Editing a nanobody against a Microbacterium glutaredoxin domain-containing protein

The target is a glutaredoxin domain-containing protein from Microbacterium, possibly just one domain of it: MSVVTVWTKPGCGPCAAVKTALTAAKVPFVERDLSAPDAAEDLKRFQRRGLASTPITEYSVKAVPGLLPSEIGEVIDLWRSDHHVEQT

The starting nanobody, numbered sequentially along its chain, is: QVQLVESGGGLVQAGGSLRLSCAASRSMDDFLAIGWYRQAPGKQRELVADIVYGGSINYADSVKGRFTIARDNAKNTAYLQMNSLKPEDTAVYYCNAIYLTGTAEELWGQGTQVTVSS

In silico complex, binder last:
Amino acid sequence: MSVVTVWTKPGCGPCAAVKTALTAAKVPFVERDLSAPDAAEDLKRFQRRGLASTPITEYSVKAVPGLLPSEIGEVIDLWRSDHHVEQT
Amino acid sequence: QVQLVESGGGLVQAGGSLRLSCAASRSMDDFLAIGWYRQAPGKQRELVADIVYGGSINYADSVKGRFTIARDNAKNTAYLQMNSLKPEDTAVYYCNAIYLTGTAEELWGQGTQVTVSS
Repeated sequence: MSVVTVWTKPGCGPCAAVKTALTAAKVPFVERDLSAPDAAEDLKRFQRRGLASTPITEYSVKAVPGLLPSEIGEVIDLWRSDHHVEQT
Repeated sequence: QVQLVESGGGLVQAGGSLRLSCAASRSMDDFLAIGWYRQAPGKQRELVADIVYGGSINYADSVKGRFTIARDNAKNTAYLQMNSLKPEDTAVYYCNAIYLTGTAEELWGQGTQVTVSS
């Protein structure tokens, strides 16, 4: 079962905004510190994709930077496509 | 100063229809999501439907097939078309939005009463 990951750093105000937005949208997520030693390989893989700064919001193959509603929305859309099967 | 204003509630017979509107005072391009919650007396507020910026829509199981949400970005308005209404749909309906411009704000309308008589 995959979940959305929000990659953060200490003291990142925009990271808090993304977490608040996902909470309000009822999208479950985990937070991971991109500056932590155990995230060194994750930082490298993001840098190769041109994703240089937090927040980074990731689900499955999609990762988006920043606070743009259009990009955060794409991550939410992908998550919902996996989790929106409903009973009638 | 972003505001959400609901309208369209009222009293309707079971089987009837109502259309709720939620007008936003700012451009919907900055909204990550907009939708509707409802709260009946003595119950918790529950999601009815929402639509995310990219267009995905979620409905509560209890309303799927009967309610339709839409947004009109040119009018900065979201709509909830409620068909085949049942007494258990009786509640105060609240517009809700997530406004995302540098910070995140969750916005709530004042609520509009929907009463479905049997």

Every structure and every verdict on binding here comes from computation, not experiment.

The first candidate combines Y59A and I98L. The binder's Tyr59, in CDR2, only brushes target Glu86, while its Ile98, in CDR3, rests against target Ala21, Ala24 and Ala25. The pair is predicted to be strongly deleterious and is dropped. The complex can no longer be modelled reliably. Leucine's different branching may fit that helical alanine patch poorly, but the loss of the tyrosine could also be responsible.

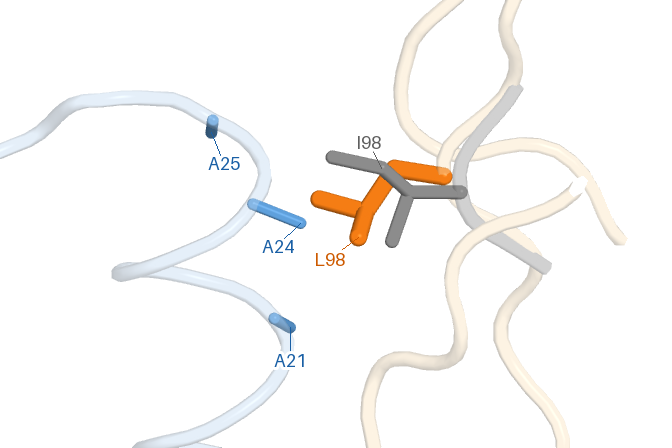
I98L beside target Ala21, Ala24 and Ala25, with the variant laid onto the earlier design's pose, the old side chain gray, the new one orange and target residues blue. The close-ups each come from a single predicted structure, whose polar contacts are dashed; some don't hold up in repeat predictions, and the text doesn't count them.

Y53S replaces a CDR2 ring that lies against target Pro69 and Ser70. The modelled interface improves, and this becomes the parent sequence. Ser53 hydrogen-bonds to the backbone of target Pro69, and binder Leu47 gains contact with target Gln87. A short hydroxyl side chain probably suits the start of this helix because it can sit close to the main chain.

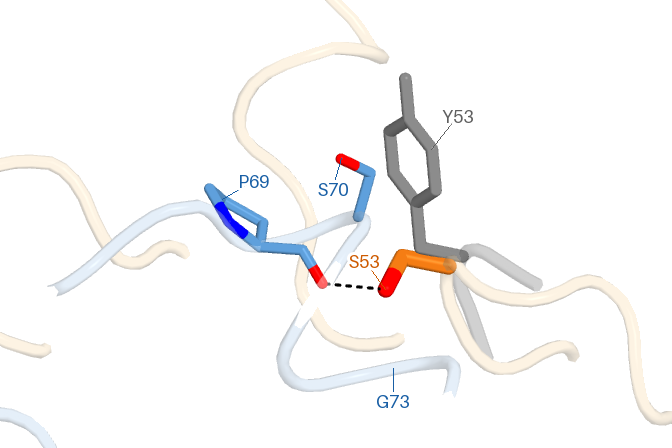
Y53S with target Pro69, Ser70 and Gly73.

S56N alters a CDR2 serine that nestles against target Asp77, hydrogen-bonding to it through both side chain and backbone. Predicted affinity is lower, so the serine stays. Asn56 keeps the backbone bond and reaches target Arg80, but trades the side-chain bond to Asp77 for one to the arginine. That exchange seems a poor one, even though a like-charge approach between binder Asp61 and target Glu86 also disappears.

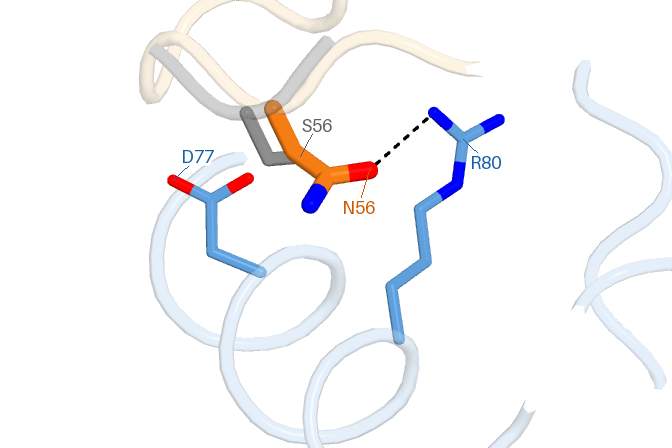
S56N with target Asp77 and Arg80.

In CDR3, T103P changes a threonine that just grazes target Ala17. The candidate underperforms in silico and is set aside. Proline makes the same marginal contact, so the contacts offer no explanation; its constrained backbone may disturb the loop.

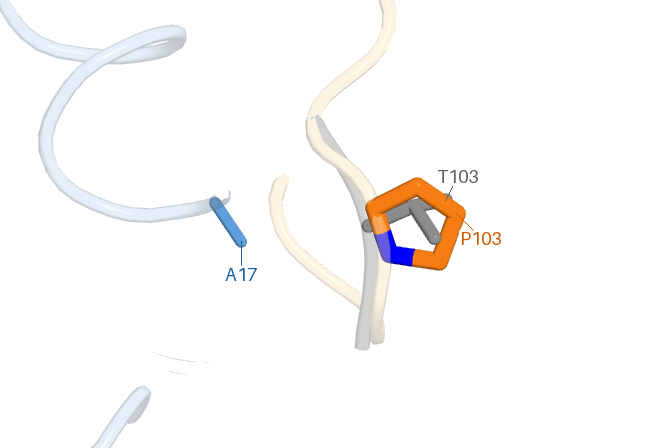
T103P with target Ala17.

F31H swaps a CDR1 phenylalanine that makes only glancing contact with target Pro69. The modelled interface deteriorates, and the edit is not kept. His31 is equally peripheral. Farther away, binder Asn58 meets target Val85, while binder Leu47 and Asp61 part from target Gln87 and Glu86, respectively. None of these shifts clearly accounts for the result.

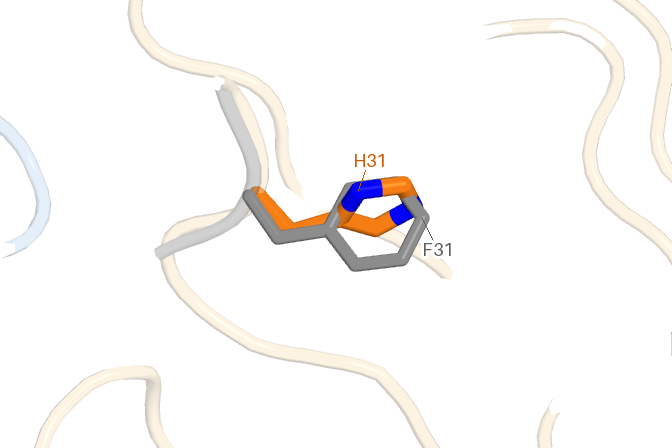
F31H, with no target residue near enough to be drawn.

E106M concerns a CDR3 glutamate that leans on target Ala24. It is predicted to be deleterious, leaving the parent sequence unchanged. Methionine hardly reaches the alanine, suggesting that a more hydrophobic side chain is little use here if it does not hold the contact.

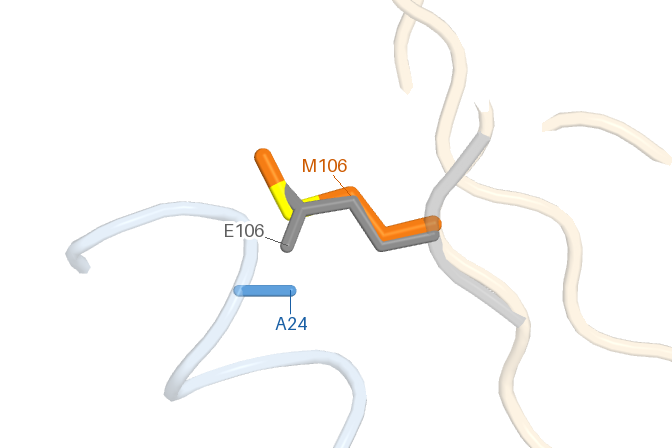
E106M with target Ala24.

A33I enlarges a CDR1 alanine that has no consistent contact with the target. This candidate outperforms in silico and becomes the parent sequence. Ile33 only skims target Arg80, and binder Leu32 loses a contact with target Ala21, so direct contacts explain little. The branched side chain may fill space at the interface or steady the neighbouring loops.

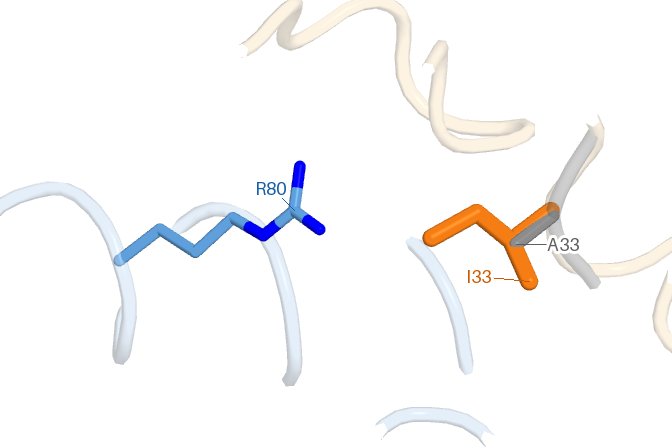
A33I with target Arg80.

D50Y replaces the CDR2 aspartate that forms a salt bridge with target Arg80. Predicted affinity is much lower, and the aspartate is retained. Tyrosine lies against the arginine and hydrogen-bonds to it, but offers no opposite charge. Binder Val52 also loses contact with Arg80, and binder Leu100 with target Ala21. The likely cost is the missing charge pair, compounded by a ring that displaces nearby packing.

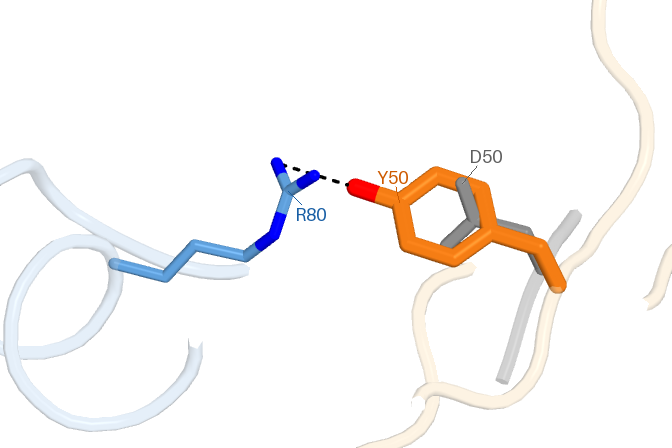
D50Y with target Arg80.

E106G removes the CDR3 side chain that rests on target Ala24. The modelled interface deteriorates, and the candidate is discarded. Glycine makes no lasting contact. Since methionine also loosened this contact, glutamate's fit against the helix seems to matter, although a role for its charge cannot be excluded.

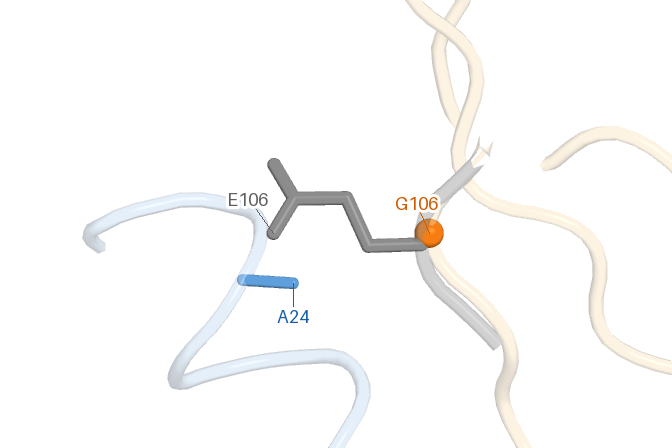
E106G with target Ala24.

Y99R changes a CDR3 tyrosine that does not steadily engage the target. The edit is predicted to be neutral and is not carried forward. Arginine finds no regular partner either, which probably explains why such different chemistry is tolerated.

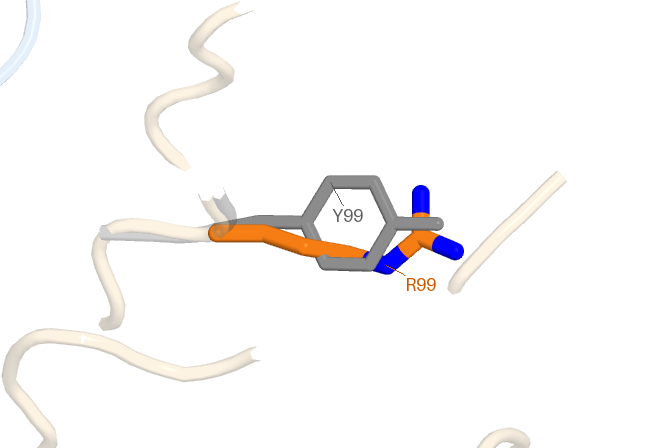
Y99R, with no target residue close enough to appear.

Next come I33V and N58D together. The binder's Ile33 lightly touches target Arg80, and its Asn58, in CDR2, sits at the fringe of target Arg80 and Gln87. The modelled interface is essentially unchanged, so the parent sequence stands. Val33 grazes target Ala25, and Asp58 hydrogen-bonds to target His84. Both edits may be harmless, or a gain from one may offset a loss from the other.

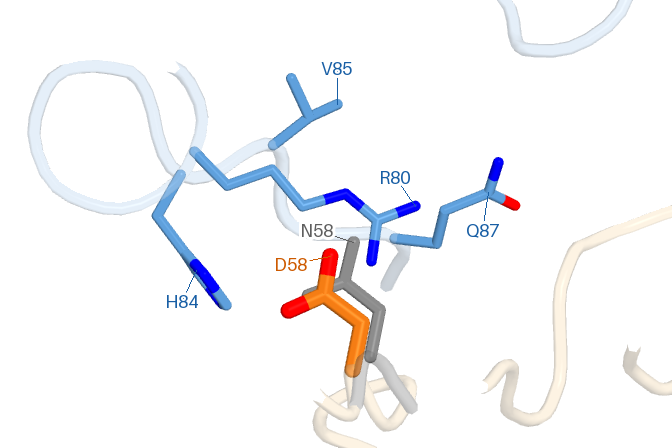
N58D with target Arg80, His84, Val85 and Gln87.

Another candidate pairs F31I with G102Y. The binder's Phe31 brushes target Pro69, and its Gly102, in CDR3, is in faint contact with target Ala17 and Leu67. The combination is predicted to be beneficial, and both edits enter the parent sequence. Ile31 and Tyr102 make the same slight contacts as their predecessors, leaving the gain unexplained. Loop shape may be involved, but neither edit can be credited alone.

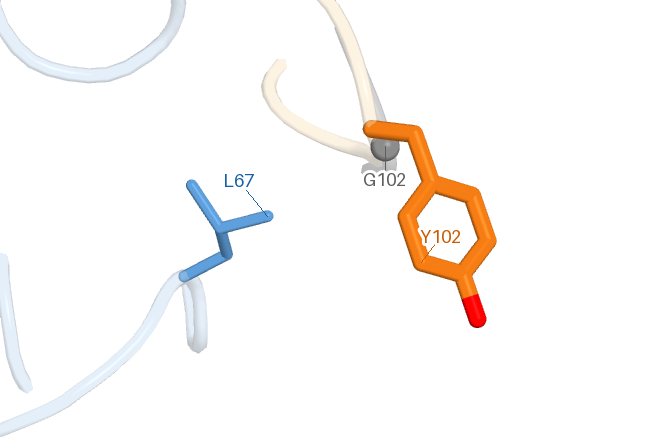
G102Y with target Leu67.

I31L and V52F are then made together. The binder's Ile31 is marginal to target Pro69, whereas its Val52, in CDR2, fits against target Gly73, Ile76 and Arg80. The candidate underperforms badly in silico and is abandoned. Leu31 remains marginal, while Phe52 leaves Gly73 and reaches target Ala25 and Val27. Binder Leu32 shifts from target Pro69 to Ala21, and binder Ile33 and Glu106 lose target Ala25 and Ala24, respectively. The ring plausibly forces this rearrangement by being too large for valine's site, though a contribution from I31L remains possible.

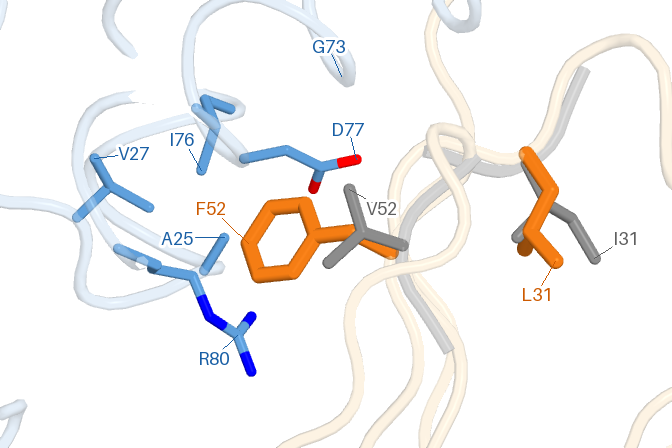
V52F and I31L, with target Ala25, Val27, Gly73, Ile76, Asp77 and Arg80.

I33Y replaces the CDR1 isoleucine, which in the current parent sequence rests against target Ala25. Predicted affinity is lower, and isoleucine stays. Tyrosine gives up Ala25 and merely skirts target Arg80. New contacts from binder Leu32 to target Ala21, and a hydrogen bond from binder Ser56 to Arg80, do not compensate. Taken with the alanine and valine results, this suggests a site suited to a medium-sized branched side chain.

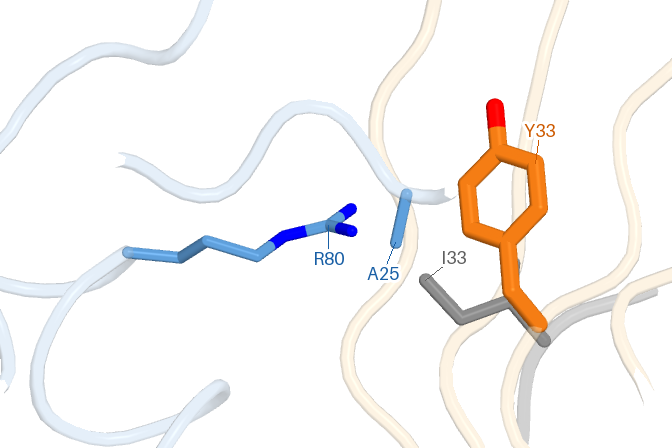
I33Y with target Ala25 and Arg80.

G54L adds a side chain to a CDR2 glycine that hovers near target Ser70, Gly73, Glu74 and Asp77. It is predicted to be neutral and is not adopted. Leucine settles against Ser70, but binder Val52 loses contact with target Arg80, and binder Gly55 loses its backbone hydrogen bond to Asp77. The gain and losses may roughly cancel.

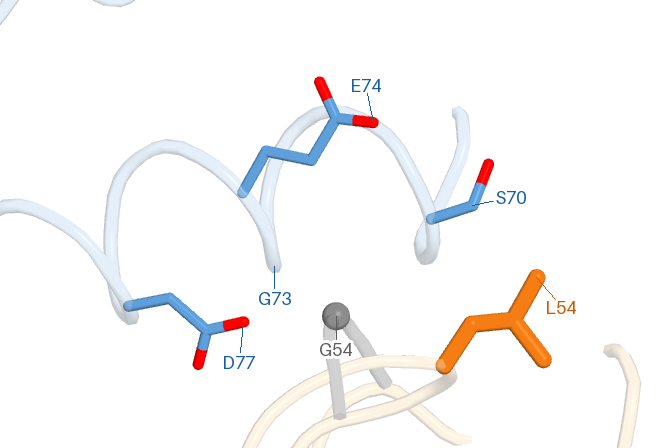
G54L with target Ser70, Gly73, Glu74 and Asp77.

L100G strips away a CDR3 side chain lodged among target Ala17, Ala21, Leu67 and Ile72. The modelled interface deteriorates sharply, and leucine is kept. No trustworthy binding arrangement emerges for the variant. Glycine presumably leaves this hydrophobic site empty and may loosen the loop as well.

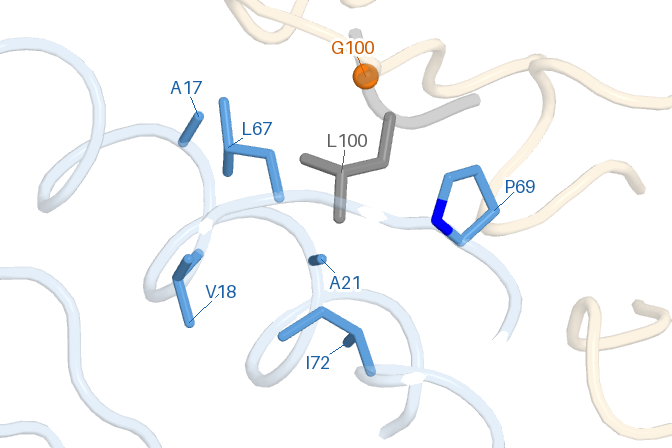
L100G with target Ala17, Val18, Ala21, Leu67, Pro69 and Ile72.

The best design carries F31I, A33I, Y53S and G102Y. It far outperforms the starting nanobody in silico, and its interface is modelled with confidence: QVQLVESGGGLVQAGGSLRLSCAASRSMDDILIIGWYRQAPGKQRELVADIVSGGSINYADSVKGRFTIARDNAKNTAYLQMNSLKPEDTAVYYCNAIYLTYTAEELWGQGTQVTVSS

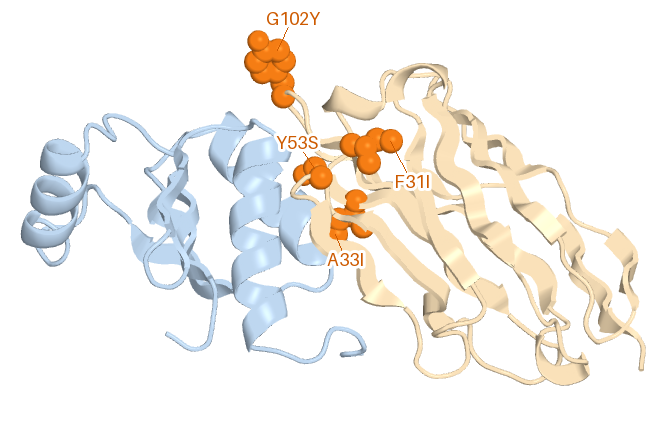
The whole final complex, with the target pale blue, the binder pale orange and side chains that differ from the start as orange spheres.

Against this target, the predictions favor compact hydrophobic side chains across its helices. Binder Leu100 fills the site around target Ala17, Ala21, Leu67 and Ile72, while binder Ile98, Ala104, Ile33 and Glu106 cover the stretch from target Ala17 to Ala25. Binder Leu32 and Val52 span target Pro69 to Ile76. Of these, Leu100 has the clearest individual support; Ile98 and Val52 are changed only in pairs, and Leu32 and Ala104 are untested.

On the polar side, the models favor short, well-placed partners from the binder: Asp50 for the charge of target Arg80, Ser53 for the backbone of target Pro69, and Ser56 with the Gly55 backbone for target Asp77. Binder Ile31 and Tyr102 are supported as a pair, while positions 54 and 99 tolerate the edits tried.

The predictions argue against aromatic bulk at binder positions 33, 50 and probably 52, against removing the side chain at 100, and against His31, Asn56, Pro103, or methionine or glycine at 106. New contacts tend not to help when they displace those already in place.